A nanobody series against a bacterial DUF4258 domain-containing protein

The target is a DUF4258 domain-containing protein from bacteria.

Target sequence: MKLKYTEHLENRLKLRKIDHDLPGKIFEQANEVYYDDETKYYVAIMEVNLYNKKRDVMVAFDYEDDIVKLLTIHPLKEGQKENRVRNGRWRKA

Starting nanobody, numbered sequentially along the chain: QLQLVESGGGLVQAGGSMRLSCAASRNIIDLLTGWHRQAPGKQRELVAKIYGGVIGYADSVKGRFTISRDNTKNTVYLQMNSLKVEDTAVYYCAAVDYAEGESYWGQGTQVTVSS

All structures and binding outcomes here come from computation, not from experiment.

The first design changes the binder's V to F at position 54, in CDR2, and S to I at position 103, in CDR3. Predicted binding is reduced. Both side chains become larger and more hydrophobic, but their effects cannot be separated, and neither this design nor the start can be placed reliably on the target.

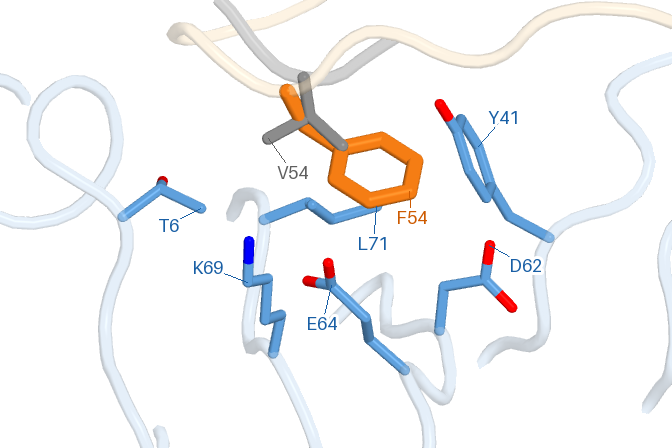
V to F at position 54, with the old side chain gray, the new one orange, and target residues including Y41, K69 and L71 blue. In every panel, a dashed line is a polar contact in that particular model; the description keeps to bonds found in a majority of the models.

Changing Y to F at position 51, in CDR2, leaves predicted binding about the same, and the start is retained. The binding geometry is still uncertain, but the tyrosine hydroxyl appears dispensable at this stage.

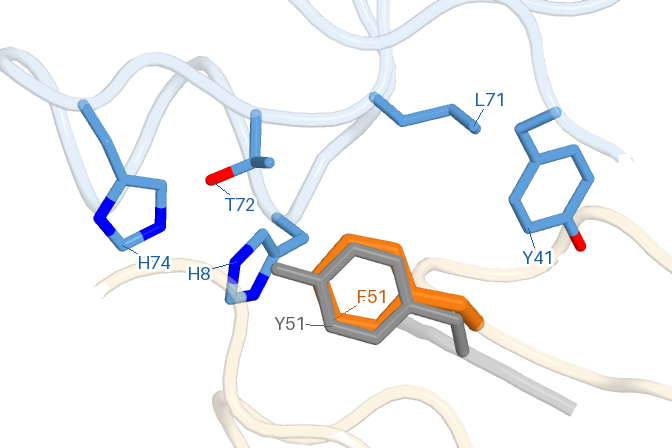
Y to F at position 51, with target H8, Y41, L71 and T72.

With Y to N at position 51, the design comes out behind the start in the prediction. There are no dependable contacts to compare. Since phenylalanine is tolerated and the small, polar asparagine is not, the aromatic ring is probably what counts.

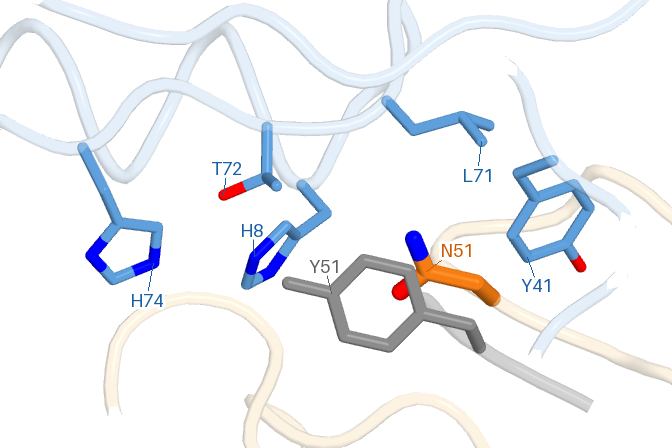
Y to N at position 51, with target H8, Y41, L71 and T72.

In CDR3, Y to N at position 98 reduces predicted binding. Loss of a broad packing surface is a plausible cause, though the modelled complex is too uncertain to show it.

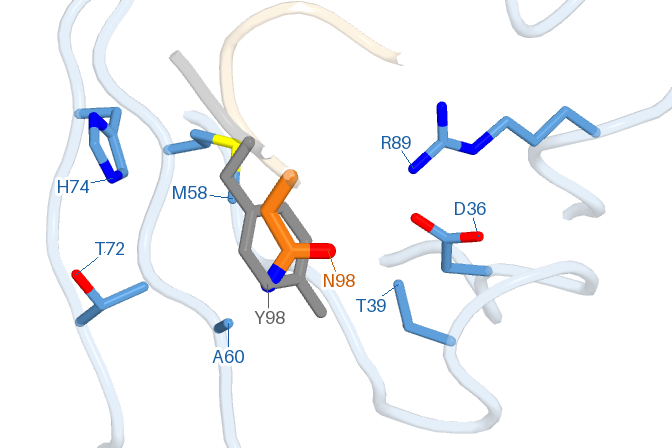
Y to N at position 98, near target D36, T39, M58 and A60.

G to A at position 52, in CDR2, makes no appreciable difference to predicted binding. The added methyl group rests against target H8, whereas the glycine has no reliable placement. This contact brings no evident advantage, and the change is not kept.

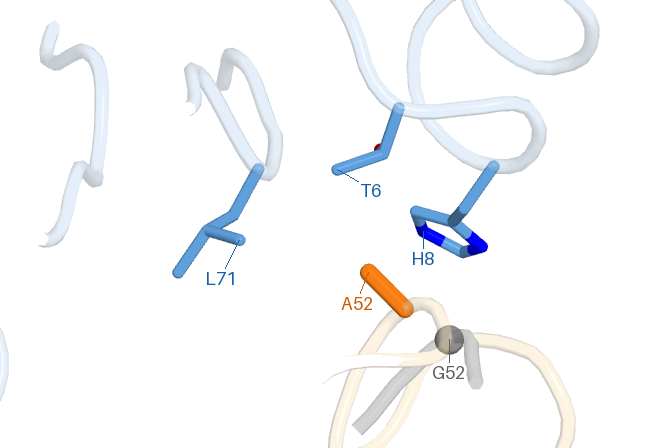
G to A at position 52, beside target T6, H8 and L71.

The next design pairs K to W at position 49, in CDR2, with Y to M at position 98, and falls behind the start in the prediction. One change trades a positive charge for a bulky ring, the other a ring for a flexible chain. With no trustworthy arrangement of the complex, either could be responsible.

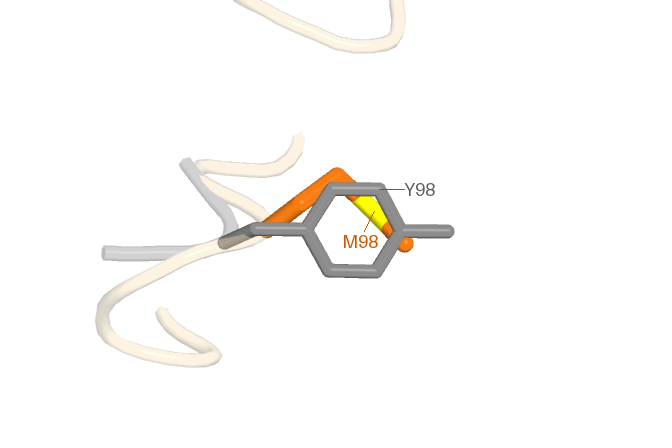
Y to M at position 98, with the old binder laid onto the new pose.

S to D at position 103 greatly improves predicted binding. Where the start has no settled position, the binder now docks with its new aspartate forming salt bridges to target R84, in a helix, and R89, in a loop. Target E38 is close and shares the aspartate's negative charge, but attraction to the arginines appears to outweigh that. This becomes the best design so far, and D103 is carried forward.

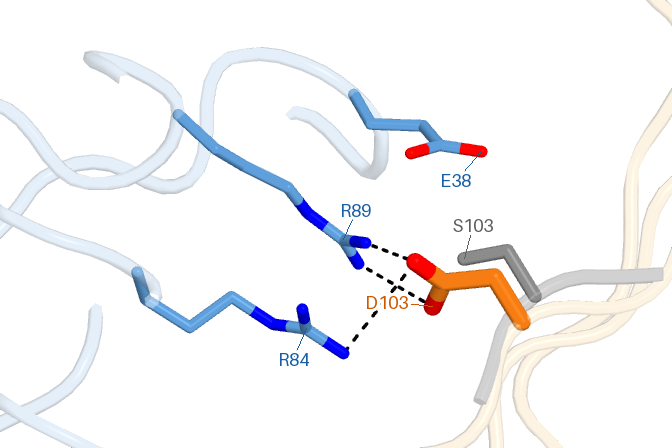
S to D at position 103, with target E38, R84 and R89.

On that background, D to R at position 30, in CDR1, comes out far behind in the prediction. The aspartate pairs with target R12, while the arginine gives up that salt bridge and lies near target R16, which probably repels it. Other contacts shift as well: binder K49 loses its salt bridge to target D62, and binder Y98 leaves target D36.

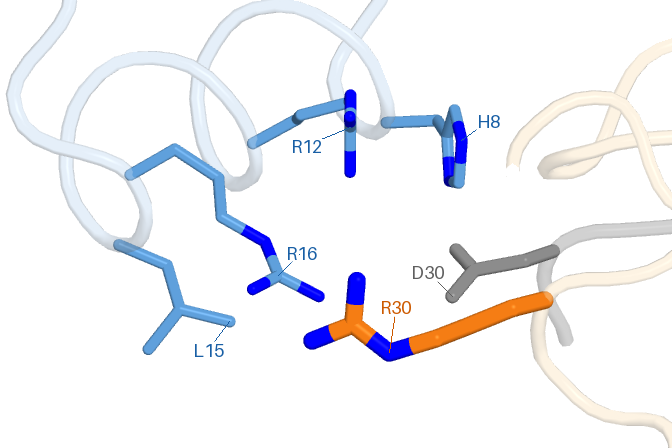
D to R at position 30, with target H8, R12, L15 and R16.

Predicted binding drops sharply with Y to R at position 98. In the best design so far, the tyrosine lies against target D36, M58, A60 and W90, hydrogen bonds to D36 and T39, and bonds to Q80 through its backbone. With arginine, the binder no longer docks convincingly. A flexible, charged chain seems a poor substitute for a ring in this partly hydrophobic site.

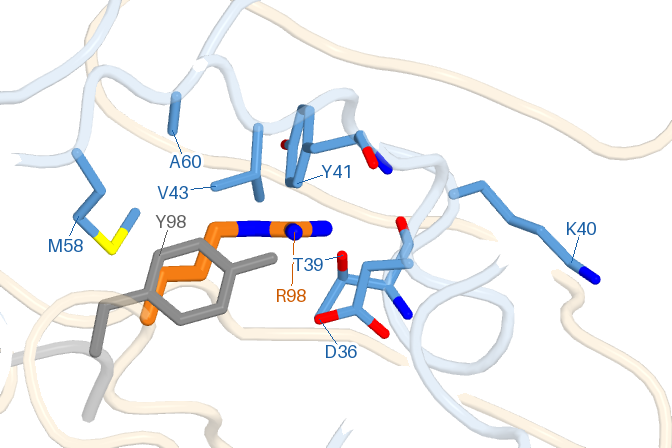
Y to R at position 98, laid onto the earlier design's pose, with target D36, T39, M58 and A60.

I to Y at position 55, in CDR2, leaves predicted binding essentially unchanged. Neither side chain keeps up a contact with the target, which may explain why the extra bulk matters so little. Isoleucine stays.

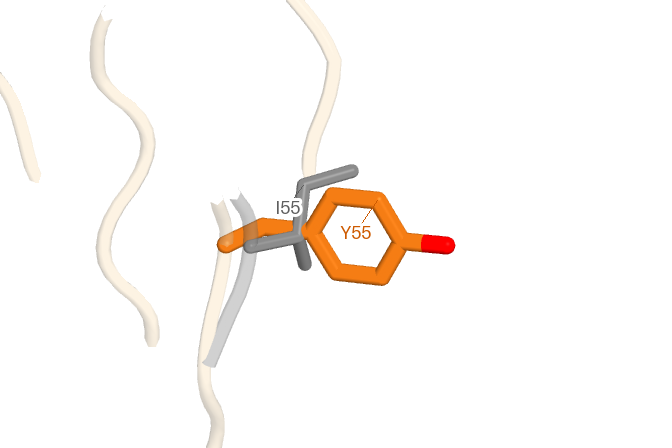
I to Y at position 55, with no target residue near enough to draw.

A design with K to R at position 49 comes out behind in the prediction. The lysine packs against target K40 and Y41, hydrogen bonds to the K40 backbone and pairs with D62. Arginine keeps the packing and the salt bridge, moves the backbone bond to target T39 and adds a hydrogen bond to Y41. These contacts do not explain the decline.

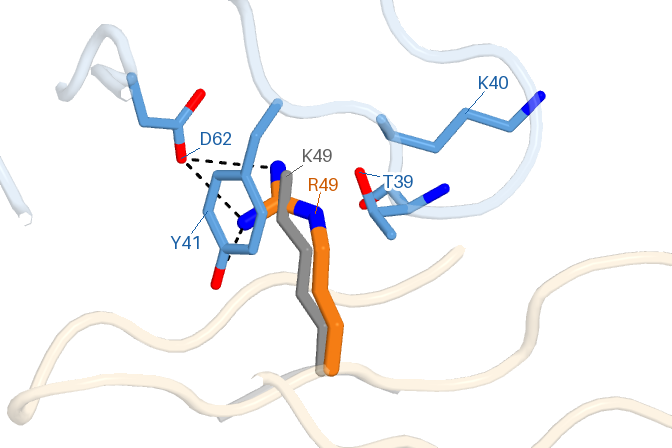
K to R at position 49, with target T39, K40, Y41 and D62.

Combining Y to M at position 98 with D to G at position 103 greatly reduces predicted binding. Methionine settles against target T39, Y41 and T72 without the tyrosine's hydrogen bonds, and glycine offers nothing to target R84 and R89. The salt bridges from binder D30 to target R12 and from binder K49 to target D62 also disappear. Both changes plausibly cost something, but their shares are unknown.

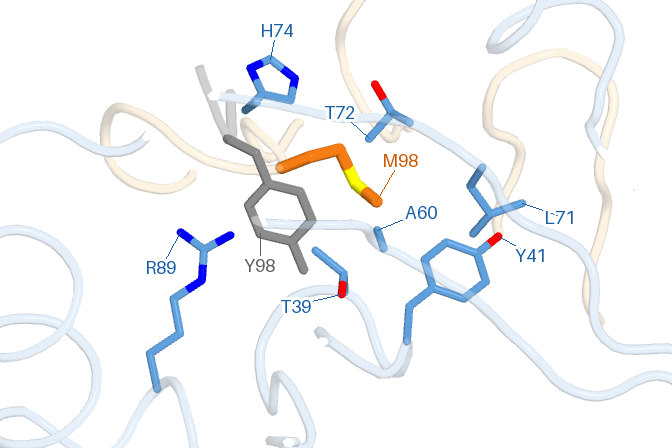
Y to M at position 98, with target T39, Y41, A60 and T72.

Y to N at position 51, now made with D103 present, puts the design far behind the best design so far in the prediction. The tyrosine fits against target H8, L71 and T72 and hydrogen bonds to H8 and T72, whereas asparagine only grazes target Y41 and L71. Binder D30 also parts from target R12. Together with the earlier tolerance of phenylalanine, this suggests that the ring's reach and packing matter more than its hydroxyl.

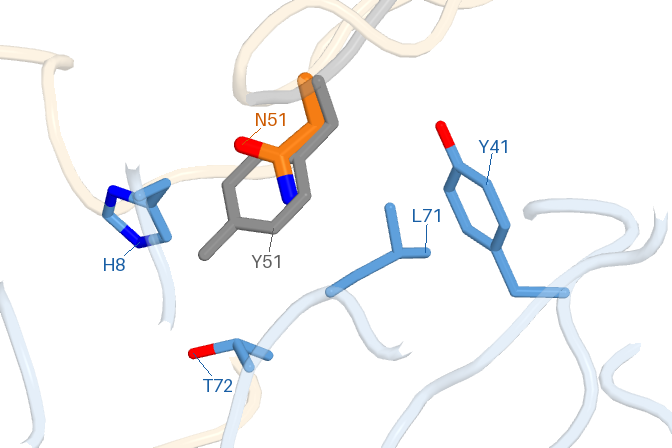
Y to N at position 51, beside target H8, Y41, L71 and T72.

Another design joins T to M at position 33, in CDR1, with G to D at position 53, in CDR2. Predicted binding is improved. Position 33 has no lasting target contact before or after. At position 53, where glycine has none either, aspartate hydrogen bonds to the backbone of target E7 and H8 and leans on E7 despite their like charges. Backbone amides near the start of a helix often welcome a carboxylate, so this may be the source of the gain, although neither change is tested alone.

Elsewhere, binder R44 gains a salt bridge to target E38, and binder L32 and K49 engage target T39 as binder V96 leaves it. Binder D30 and K49 lose their salt bridges. Both changes are carried forward in the new best design so far.

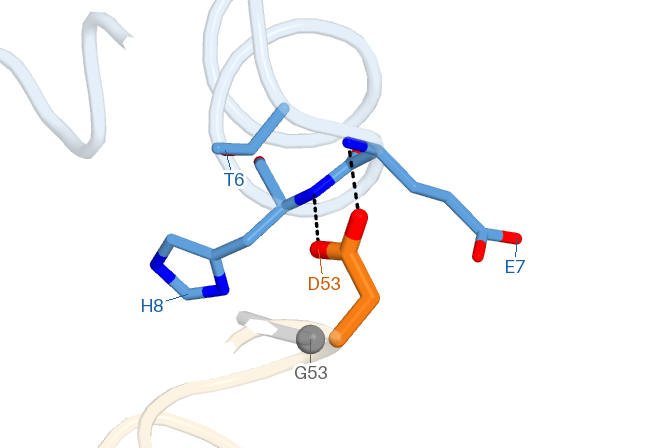
G to D at position 53, with target T6, E7 and H8.

D to E at position 103 reduces predicted binding relative to that design. Glutamate still bridges target R84 and R89, but its charge lies close to target E38. Binder R44 loses its salt bridge to E38, while binder W105 comes to rest against that residue. The longer side chain may upset the local arrangement of charges.

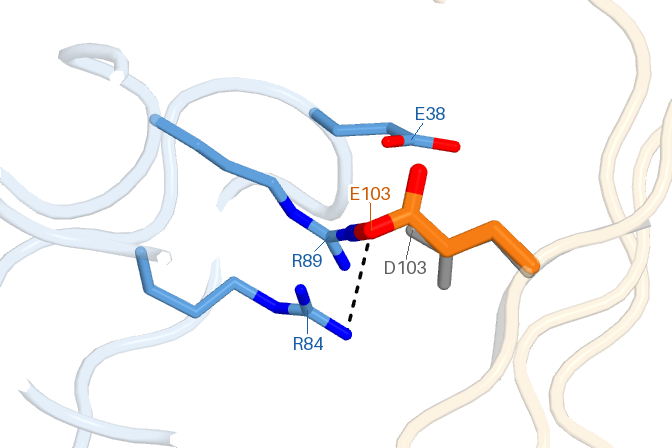
D to E at position 103, with target E38, R84 and R89.

With V to D at position 54, the design comes out ahead in the prediction, and the change is kept. Valine only packs, against target T6 and L71. Aspartate retains the L71 contact and adds a hydrogen bond to target Y41 and a salt bridge to K69, so it probably makes better use of the polar groups on these strands. Nearby, binder K49 regains its salt bridge to target D62, and binder D53 meets target T6. Binder Y51 gains packing against target Y41 while losing its hydrogen bond to H8.

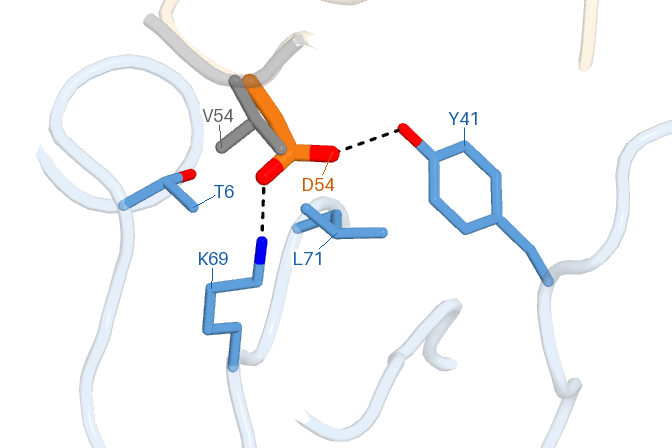
V to D at position 54, with target T6, Y41, K69 and L71.

This design, carrying M33, D53, D54 and D103, is the best of the series. It comes out far ahead of the start in the prediction, and its interface is modelled with confidence.

Final sequence: QLQLVESGGGLVQAGGSMRLSCAASRNIIDLLMGWHRQAPGKQRELVAKIYGDDIGYADSVKGRFTISRDNTKNTVYLQMNSLKVEDTAVYYCAAVDYAEGEDYWGQGTQVTVSS

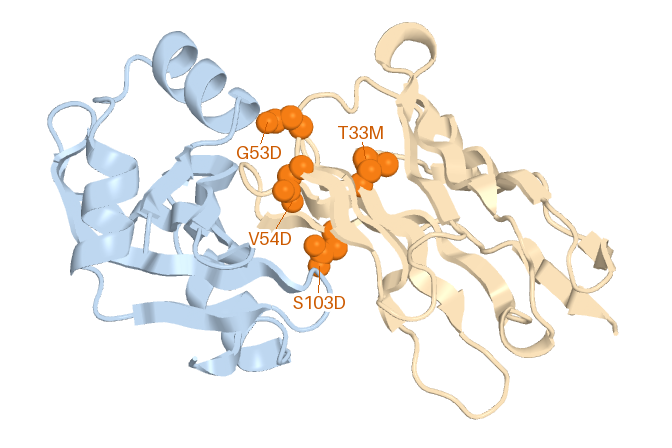
The whole final complex, with the target pale blue, the binder pale orange and the side chains that differ from the start as orange spheres.

Against this target, the predictions favor aromatic anchors flanked by well-placed charges. A ring at binder position 51 covers target H8, Y41, L71 and T72, and a tyrosine at 98 lies on target M58, A60, T72 and H74 in the final model. Aspartate is favored at 103, facing target R84 and R89, and at 54, facing K69 and Y41. Aspartate at 53, against the backbone of target E7 and H8, is favored at least in company with methionine at 33. Lysine is preferred at 49, beside target D62. Binder L32 and L46 add packing around target T39, and binder R44 and E100 pair with target E38 and K77 respectively, though these positions are never varied.

The predictions disfavor asparagine at either aromatic anchor, arginine at 30 or 98, and even the conservative changes to arginine at 49 and glutamate at 103. They favor side chains that match their target partners in length and shape as well as in charge.